# A nanobody against a Microviridae nonstructural protein

The surface this nanobody covers is a patch of strands, with a loop and helical segments at its edges, offering both hydrophobic and charged side chains. It belongs to a nonstructural protein from unclassified Microviridae, and the sequence may be just one domain.

Target: MKHVVCAVRDSAMGAYMRPFFVPSTGMAVRSFSDEVNRKGEDNAIASHPEDYEIWHVADFDDVSGAFVSPDVGCVRLARAKDLVKEAL

Starting nanobody: QVQLVETGGGLVQPGGSLRLSCTASGFTVRLHVMTWYRQAPGKQRELVAVIDAREGSTNYTDSVRGRFTISRDNTKNMVYLQMNSLKPEDTAVYYCNVYLDDSWGQGTQVTVSS

Predicted starting complex, target first:
Amino acid sequence: MKHVVCAVRDSAMGAYMRPFFVPSTGMAVRSFSDEVNRKGEDNAIASHPEDYEIWHVADFDDVSGAFVSPDVGCVRLARAKDLVKEAL
Amino acid sequence: QVQLVETGGGLVQPGGSLRLSCTASGFTVRLHVMTWYRQAPGKQRELVAVIDAREGSTNYTDSVRGRFTISRDNTKNMVYLQMNSLKPEDTAVYYCNVYLDDSWGQGTQVTVSS
Repeated sequence: MKHVVCAVRDSAMGAYMRPFFVPSTGMAVRSFSDEVNRKGEDNAIASHPEDYEIWHVADFDDVSGAFVSPDVGCVRLARAKDLVKEAL
Repeated sequence: QVQLVETGGGLVQPGGSLRLSCTASGFTVRLHVMTWYRQAPGKQRELVAVIDAREGSTNYTDSVRGRFTISRDNTKNMVYLQMNSLKPEDTAVYYCNVYLDDSWGQGTQVTVSS
């Protein structure tokens, strides 16, 4: 079975933050969208959405124990700035 | 209803060019990570090109980099694959899709042969 591995990328630093397992890439985008729009003083992603992205970085094969990258390399699923909900 | 229709395939000589089109309905292509996959006879479907949502940054597998170009027309809600310098190894059925989706159209056949 293959398990989806995603990471948030800080584009200002040019680095990926600690990767995490998630049930699907769709769930990763949903969770990231919720974090982008979460109110709070300690939320760097919400404060600087122009700098953060959610990426699919690998699948983990639980038979072989291997992490395998997508054939095209890591795939950007969304940018935080595109997920900000505007207040009216 | 979400639907993707691939067109533009055909028979072409090695070194030739083709442009594939993907017409999307039921969703807005600009808002999604869009892809082209291909499947040769007896092989698994493989991702060959990706264009990300909104900004439109692209990436490719090494086997097609520099020869294939993915693009989109947001006005027509279409995705394209420009294929240049075609090789016999590029012979496959080509599919477009949303990166997160397992629903597939019929695809379009590309055959590269003398």

The target's strands contribute His56, Val75, Arg76, Leu77 and Arg79, its loop Asp71 and Val72, and its helices Thr25, Lys81 and Asp82. Numbering runs sequentially along each chain, with no antibody scheme. All structures and binding effects here are computed, and only experiments could confirm them. Each round mutates the nanobody's working design, initially the starting sequence, and is judged against it.

## Round 1: R54K+Y99K

In CDR2, the binder's Arg54 rests against the target's Asp82. In CDR3, Tyr99 hydrogen-bonds to the target's His56 and lies against His56, Val75 and Leu77. Does R54K+Y99K improve the fit to the target?

No, predicted binding worsens, and the variant cannot be placed reliably. Lysine keeps the charge at 54 but brings a charge to hydrophobic neighbors at 99. That may be the larger cost, though the pair cannot show it.

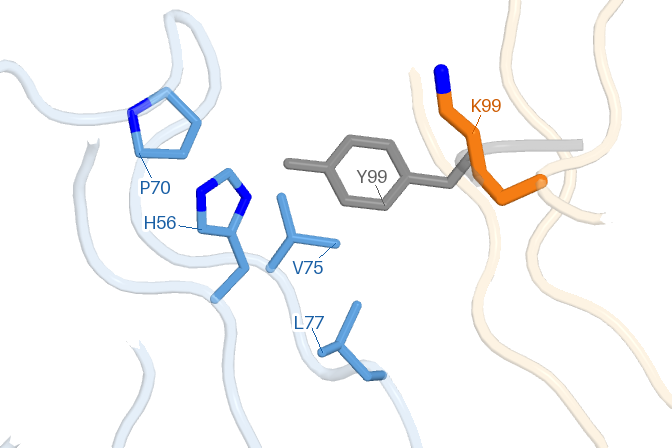
Y99K overlaid on the earlier pose near His56, Val75 and Leu77, with the old side chain gray, the new one orange and target residues blue. In every panel, a dashed line is a polar contact in that particular model; the text goes by what most predictions agree on, which may be fewer bonds.

## Round 2: N59D+L100F

The binder's Asn59, in CDR2, hydrogen-bonds to the backbone of the target's Val72, while Leu100, in CDR3, touches the target's Thr25. What impact does N59D+L100F have on binding strength?

Predicted strength decreases, with no dependable binding geometry. Aspartate cannot donate a side-chain hydrogen bond as asparagine can, and phenylalanine may be too bulky beside Thr25. Either could be responsible.

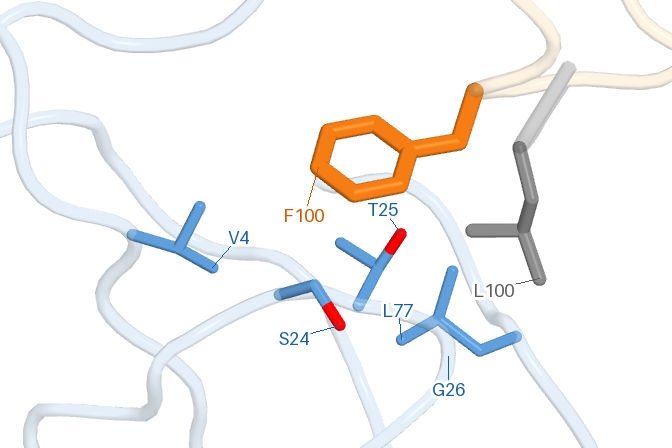
L100F overlaid on the earlier pose near the target's Val4, Thr25 and Leu77.

## Round 3: D52N+Y99K

The binder's Asp52, in CDR2, forms a salt bridge with the target's Arg76, and Tyr99 sits against His56, Val75 and Leu77. Is binding preserved, improved or reduced following D52N+Y99K?

It is predicted to be reduced, and the complex is uncertain. Asparagine lacks the charge a salt bridge needs, but with the aromatic ring also gone, the cost cannot be apportioned.

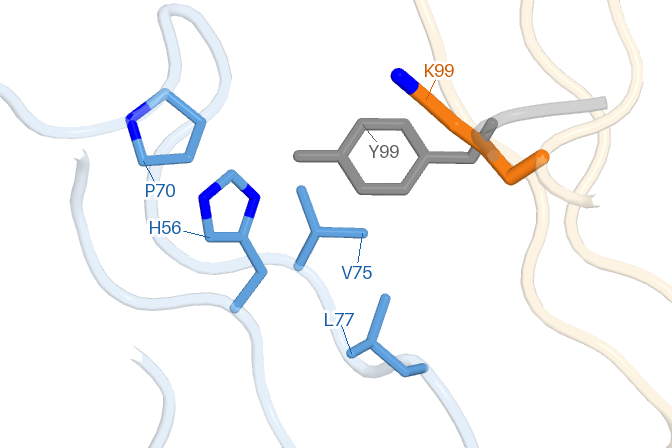
Y99K overlaid on the earlier pose beside the target's His56, Val75 and Leu77.

## Round 4: A53V+E55L

In the binder's CDR2, Ala53 has no consistent target contact, while Glu55 pairs with the target's Arg76 and Arg79. Is A53V+E55L a gain, a loss or neutral for binding?

It is a predicted loss, leaving the binder's position unresolved. Leucine cannot balance the arginines' charge, which is a plausible cause, although the branched valine could also disturb the loop.

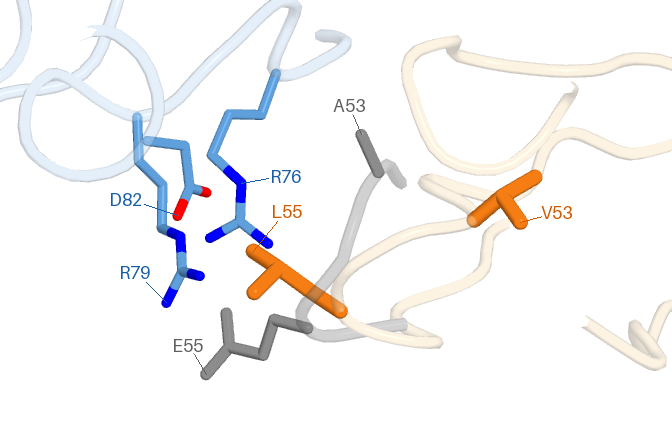
A53V+E55L near the target's Arg76, Arg79 and Asp82.

## Round 5: D52E+S57D

The binder's Asp52 pairs with the target's Arg76, which Ser57, also in CDR2, only grazes. Does D52E+S57D make the surfaces more complementary?

Yes, predicted binding improves, and this becomes the working design. Glu52 keeps the salt bridge and also lies against Arg76, while Asp57 bridges to both Arg76 and Arg79. The binder's Glu55 exchanges Arg76 for Lys81, and its Asn59 settles against Val72 as framework Thr61 loses that contact. Longer reach and added negative charge probably suit this basic patch, though neither mutation is tested alone.

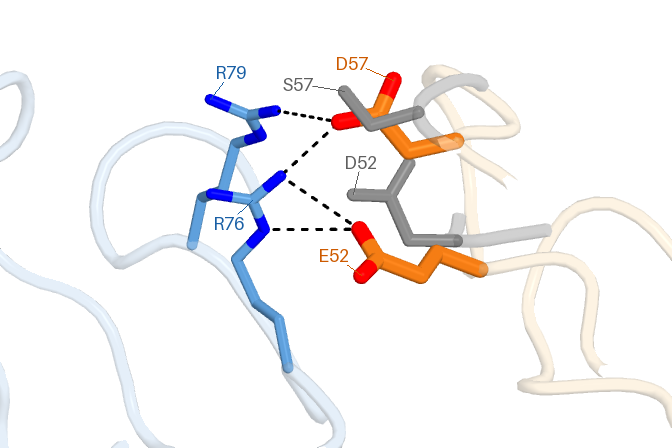
D52E+S57D with the target's Arg76 and Arg79.

## Round 6: Y99N

The binder's Tyr99 still hydrogen-bonds to the target's His56 and covers Val75 and Leu77. How does Y99N affect binding strength?

Predicted strength falls sharply, and no trustworthy complex emerges. This single mutation shows that position 99 matters in its own right. Asparagine can form hydrogen bonds, but it probably lacks the reach and broad ring face needed here.

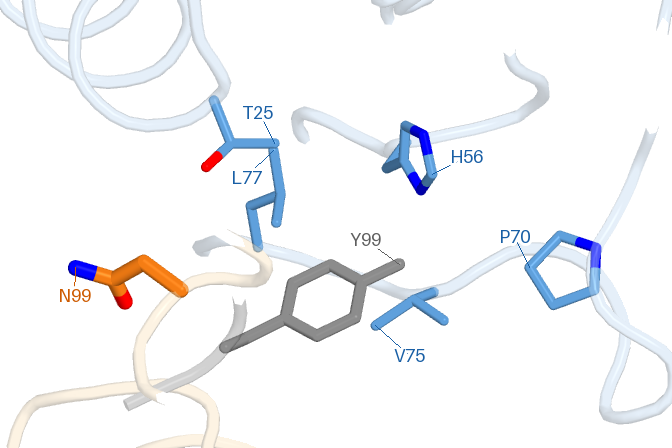
Y99N near the target's His56, Val75 and Leu77.

## Round 7: V50F

In the working design, the binder's Val50, in CDR2, nestles against the target's Val72. Does V50F preserve, improve or reduce binding?

Predicted binding is greatly reduced, with no settled placement. Both side chains are hydrophobic, so size is the likely problem: a phenyl ring may crowd Val72 or the binder's own neighboring residues.

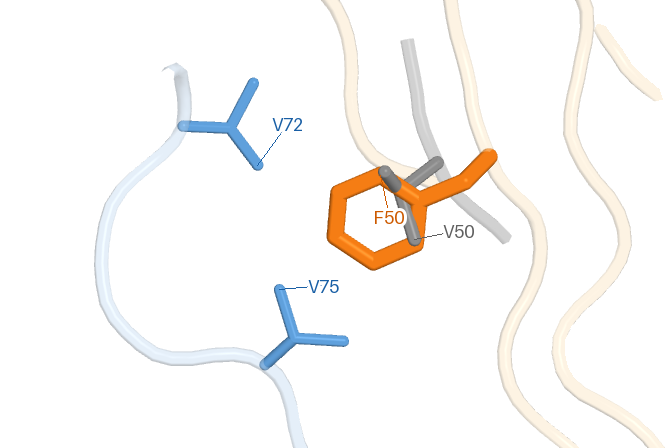
V50F beside the target's Val72 and Val75.

## Round 8: V33R+E52D

The binder's Val33, in CDR1, touches the target's Leu77, and Glu52 lies along Arg76 in a salt bridge. Would you label V33R+E52D a gain, a loss or neutral?

It is a large predicted loss, and the docking becomes unreliable. Arginine brings bulk and charge to a hydrophobic contact next to a basic patch. Aspartate at 52 worked in the starting complex, which casts suspicion on Arg33, but the shorter acid may contribute.

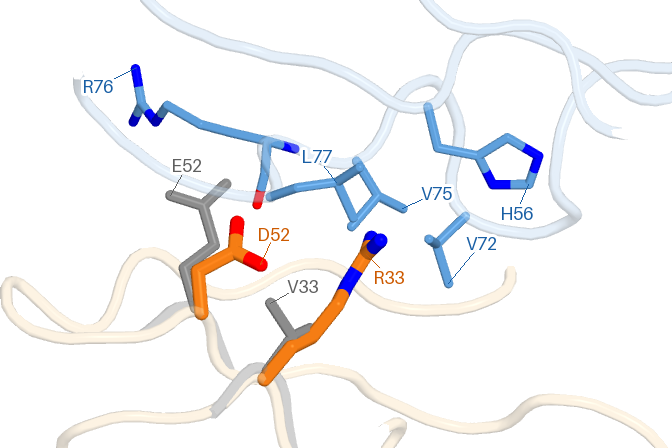
V33R+E52D overlaid on the earlier pose near the target's Val75, Arg76 and Leu77.

## Round 9: L100N

The binder's Leu100 leans on the target's Thr25. Does L100N improve complementarity at the interface?

Yes, computed binding improves, and the mutation joins the working design. Asn100 touches the same threonine, so the contacts do not explain the gain. An amide may simply be more comfortable than leucine beside a small polar residue.

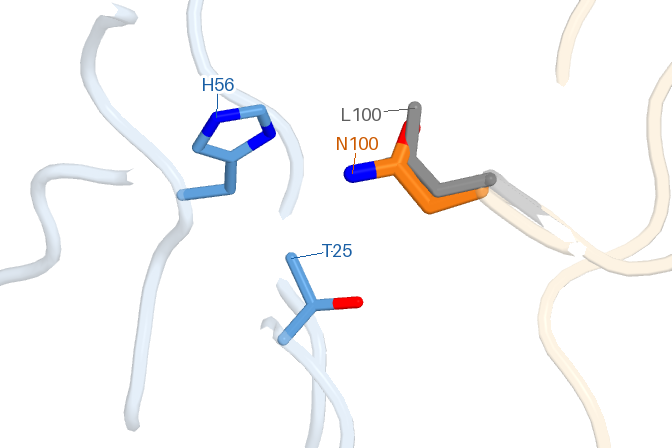
L100N near the target's Thr25 and His56.

## Round 10: R54H+Y99R

The binder's Arg54 meets the target's Asp82, and Tyr99 meets His56, Val75 and Leu77. What does R54H+Y99R do to binding strength?

Predicted strength drops steeply, and the binding mode is left in doubt. Histidine is shorter than arginine and mostly uncharged, while arginine at 99 sets a charge against hydrophobic residues. Both may hurt.

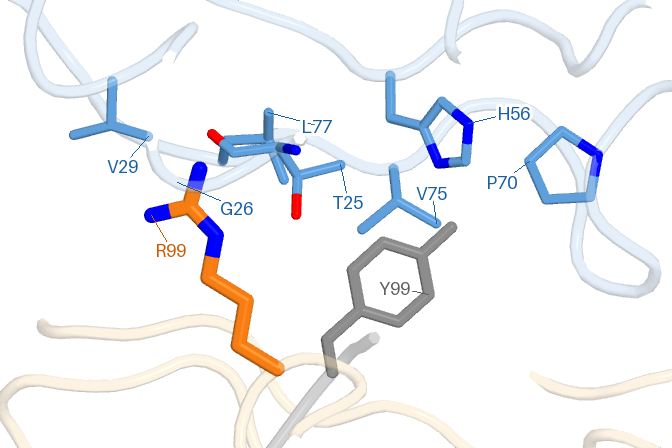
Y99R overlaid on the earlier pose near the target's His56, Val75 and Leu77.

## Round 11: E55D

The binder's Glu55 lies against the target's Arg79 and forms salt bridges with it and Lys81. Is binding preserved, improved or reduced by E55D?

It is predicted to be greatly reduced. Asp55 still pairs with Arg79, but no longer lies against it or reaches Lys81, and its charge sits near the target's acidic Asp82. The charge is unchanged, so glutamate's extra methylene apparently matters for placing it.

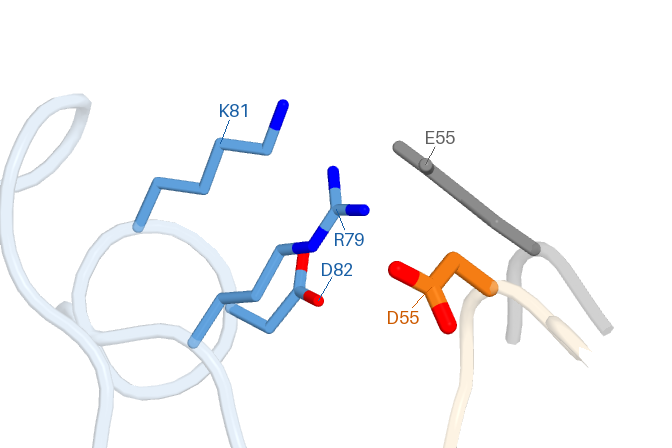
E55D with the target's Arg79, Lys81 and Asp82.

## Round 12: V33I+N100Q

The binder's Val33 contacts the target's Leu77, and Asn100 contacts Thr25. Does V33I+N100Q count as a gain, a loss or neutral?

It is a predicted gain, and both mutations enter the working design. Ile33 and Gln100 keep the same partners. In the binder's framework, Leu47 gains a backbone hydrogen bond to the target's Asp71, and Thr61 touches Val72 again. Each mutation adds a carbon without changing chemical character, perhaps seating the binder more snugly, but their shares are unknown.

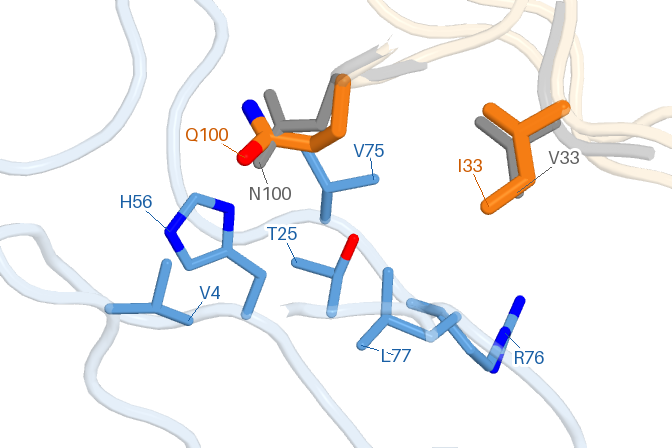
V33I+N100Q near the target's Thr25, His56 and Leu77.

## Round 13: N59S+Y99F

The binder's Asn59 hydrogen-bonds to the target's Val72 backbone, and Tyr99 does so to His56 while covering Val75 and Leu77. Does N59S+Y99F give a better fit?

No, predicted binding is far worse, and the model finds no convincing arrangement. Serine may be too short to reach the backbone, and phenylalanine lacks tyrosine's hydroxyl. Both hydrogen bonds are at risk, so this does not establish that the hydroxyl alone is essential.

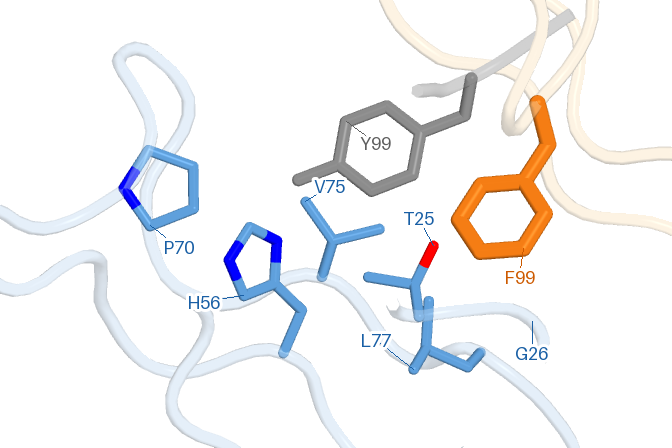
Y99F overlaid on the earlier pose near the target's His56, Val75 and Leu77.

## Round 14: E55L+D57Y

The binder's Glu55 now pairs with the target's Arg79 and sits near the like-charged Asp82, while Asp57 bridges Arg76 and Arg79. What is the impact of E55L+D57Y on binding strength?

Predicted strength decreases greatly, and the interface can no longer be modelled with confidence. Any relief from repulsion near Asp82 is probably outweighed by removing acids that balance the arginines.

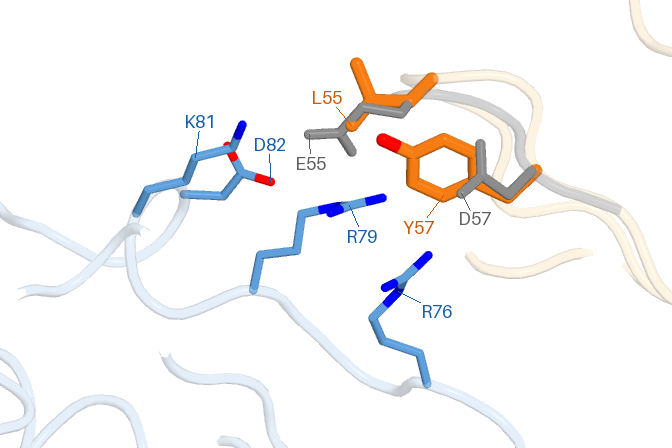
E55L+D57Y overlaid on the earlier pose near the target's Arg76, Arg79, Lys81 and Asp82.

## Round 15: R54L+Q100L

The binder's Arg54 rests on the target's Asp82, and Gln100 on Thr25. Does R54L+Q100L leave binding preserved, improved or reduced?

Predicted binding is much reduced. Both leucines keep those contacts, but the binder's Glu55 no longer lies against Arg79. Hydrocarbon side chains probably suit these polar partners poorly, in line with round 9, although the two effects are not separated here.

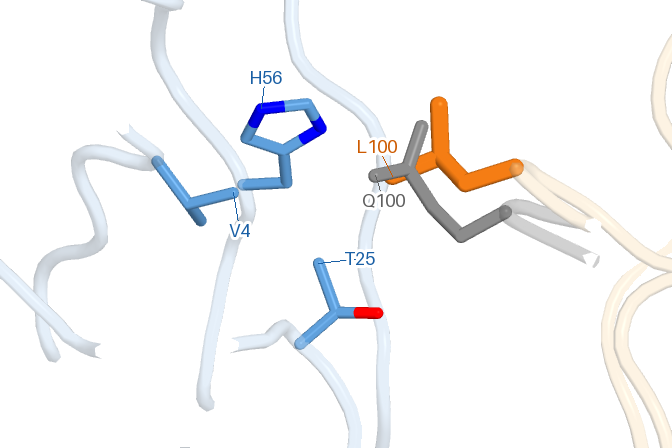
Q100L near the target's Val4, Thr25 and His56.

## Round 16: R54S

The binder's Arg54 lies against the target's Asp82. Is R54S a gain, a loss or neutral?

It is a predicted loss. Ser54 scarcely reaches Asp82, and the neighboring Glu55 again loses its close fit against Arg79. Arginine's length and positive charge may suit the acidic Asp82 while helping to hold CDR2 in position.

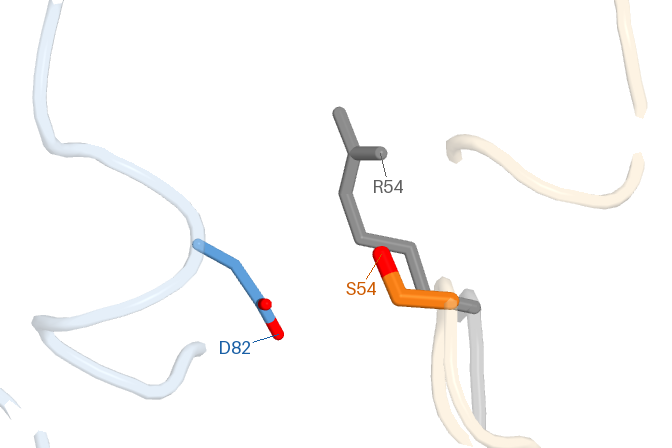
R54S beside the target's Asp82.

## What the target wants

The best design overall is the one from round 12, carrying V33I+D52E+S57D+L100Q. Its interface is modelled with confidence, and its predicted binding is far better than the starting nanobody's.

Final nanobody: QVQLVETGGGLVQPGGSLRLSCTASGFTVRLHIMTWYRQAPGKQRELVAVIEAREGDTNYTDSVRGRFTISRDNTKNMVYLQMNSLKPEDTAVYYCNVYQDDSWGQGTQVTVSS

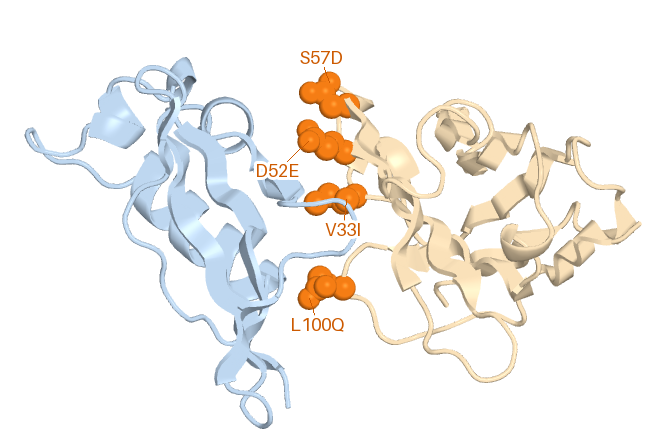
The final complex, with the target pale blue, the binder pale orange and side chains that differ from the start as orange spheres.

The predictions favor an acidic CDR2 facing the target's Arg76 and Arg79, with Glu52, Glu55 and Asp57. Length counts as well as charge, since aspartate at 55 fares much worse than glutamate. Next to these acids, they favor keeping Arg54 against the target's Asp82.

At the target's His56, Val75 and Leu77, they favor the binder's Tyr99, which combines a ring with a hydrogen-bonding group; every variant replacing it fares worse. Modest aliphatic side chains suit the hydrophobic contacts, with Ile33 on Leu77 and Val50 near Val72. The binder's Asn59 and framework Leu47 and Thr61 hold the target's Asp71 and Val72, and an amide at binder position 100 suits Thr25.

The predictions argue against a bulky ring at 50, a shorter acid at 55, and small side chains at 54 or 99. Less directly, since the evidence comes from paired mutations, they discourage neutralizing the CDR2 acids, replacing Asn59, or putting positive charge at 33 or 99.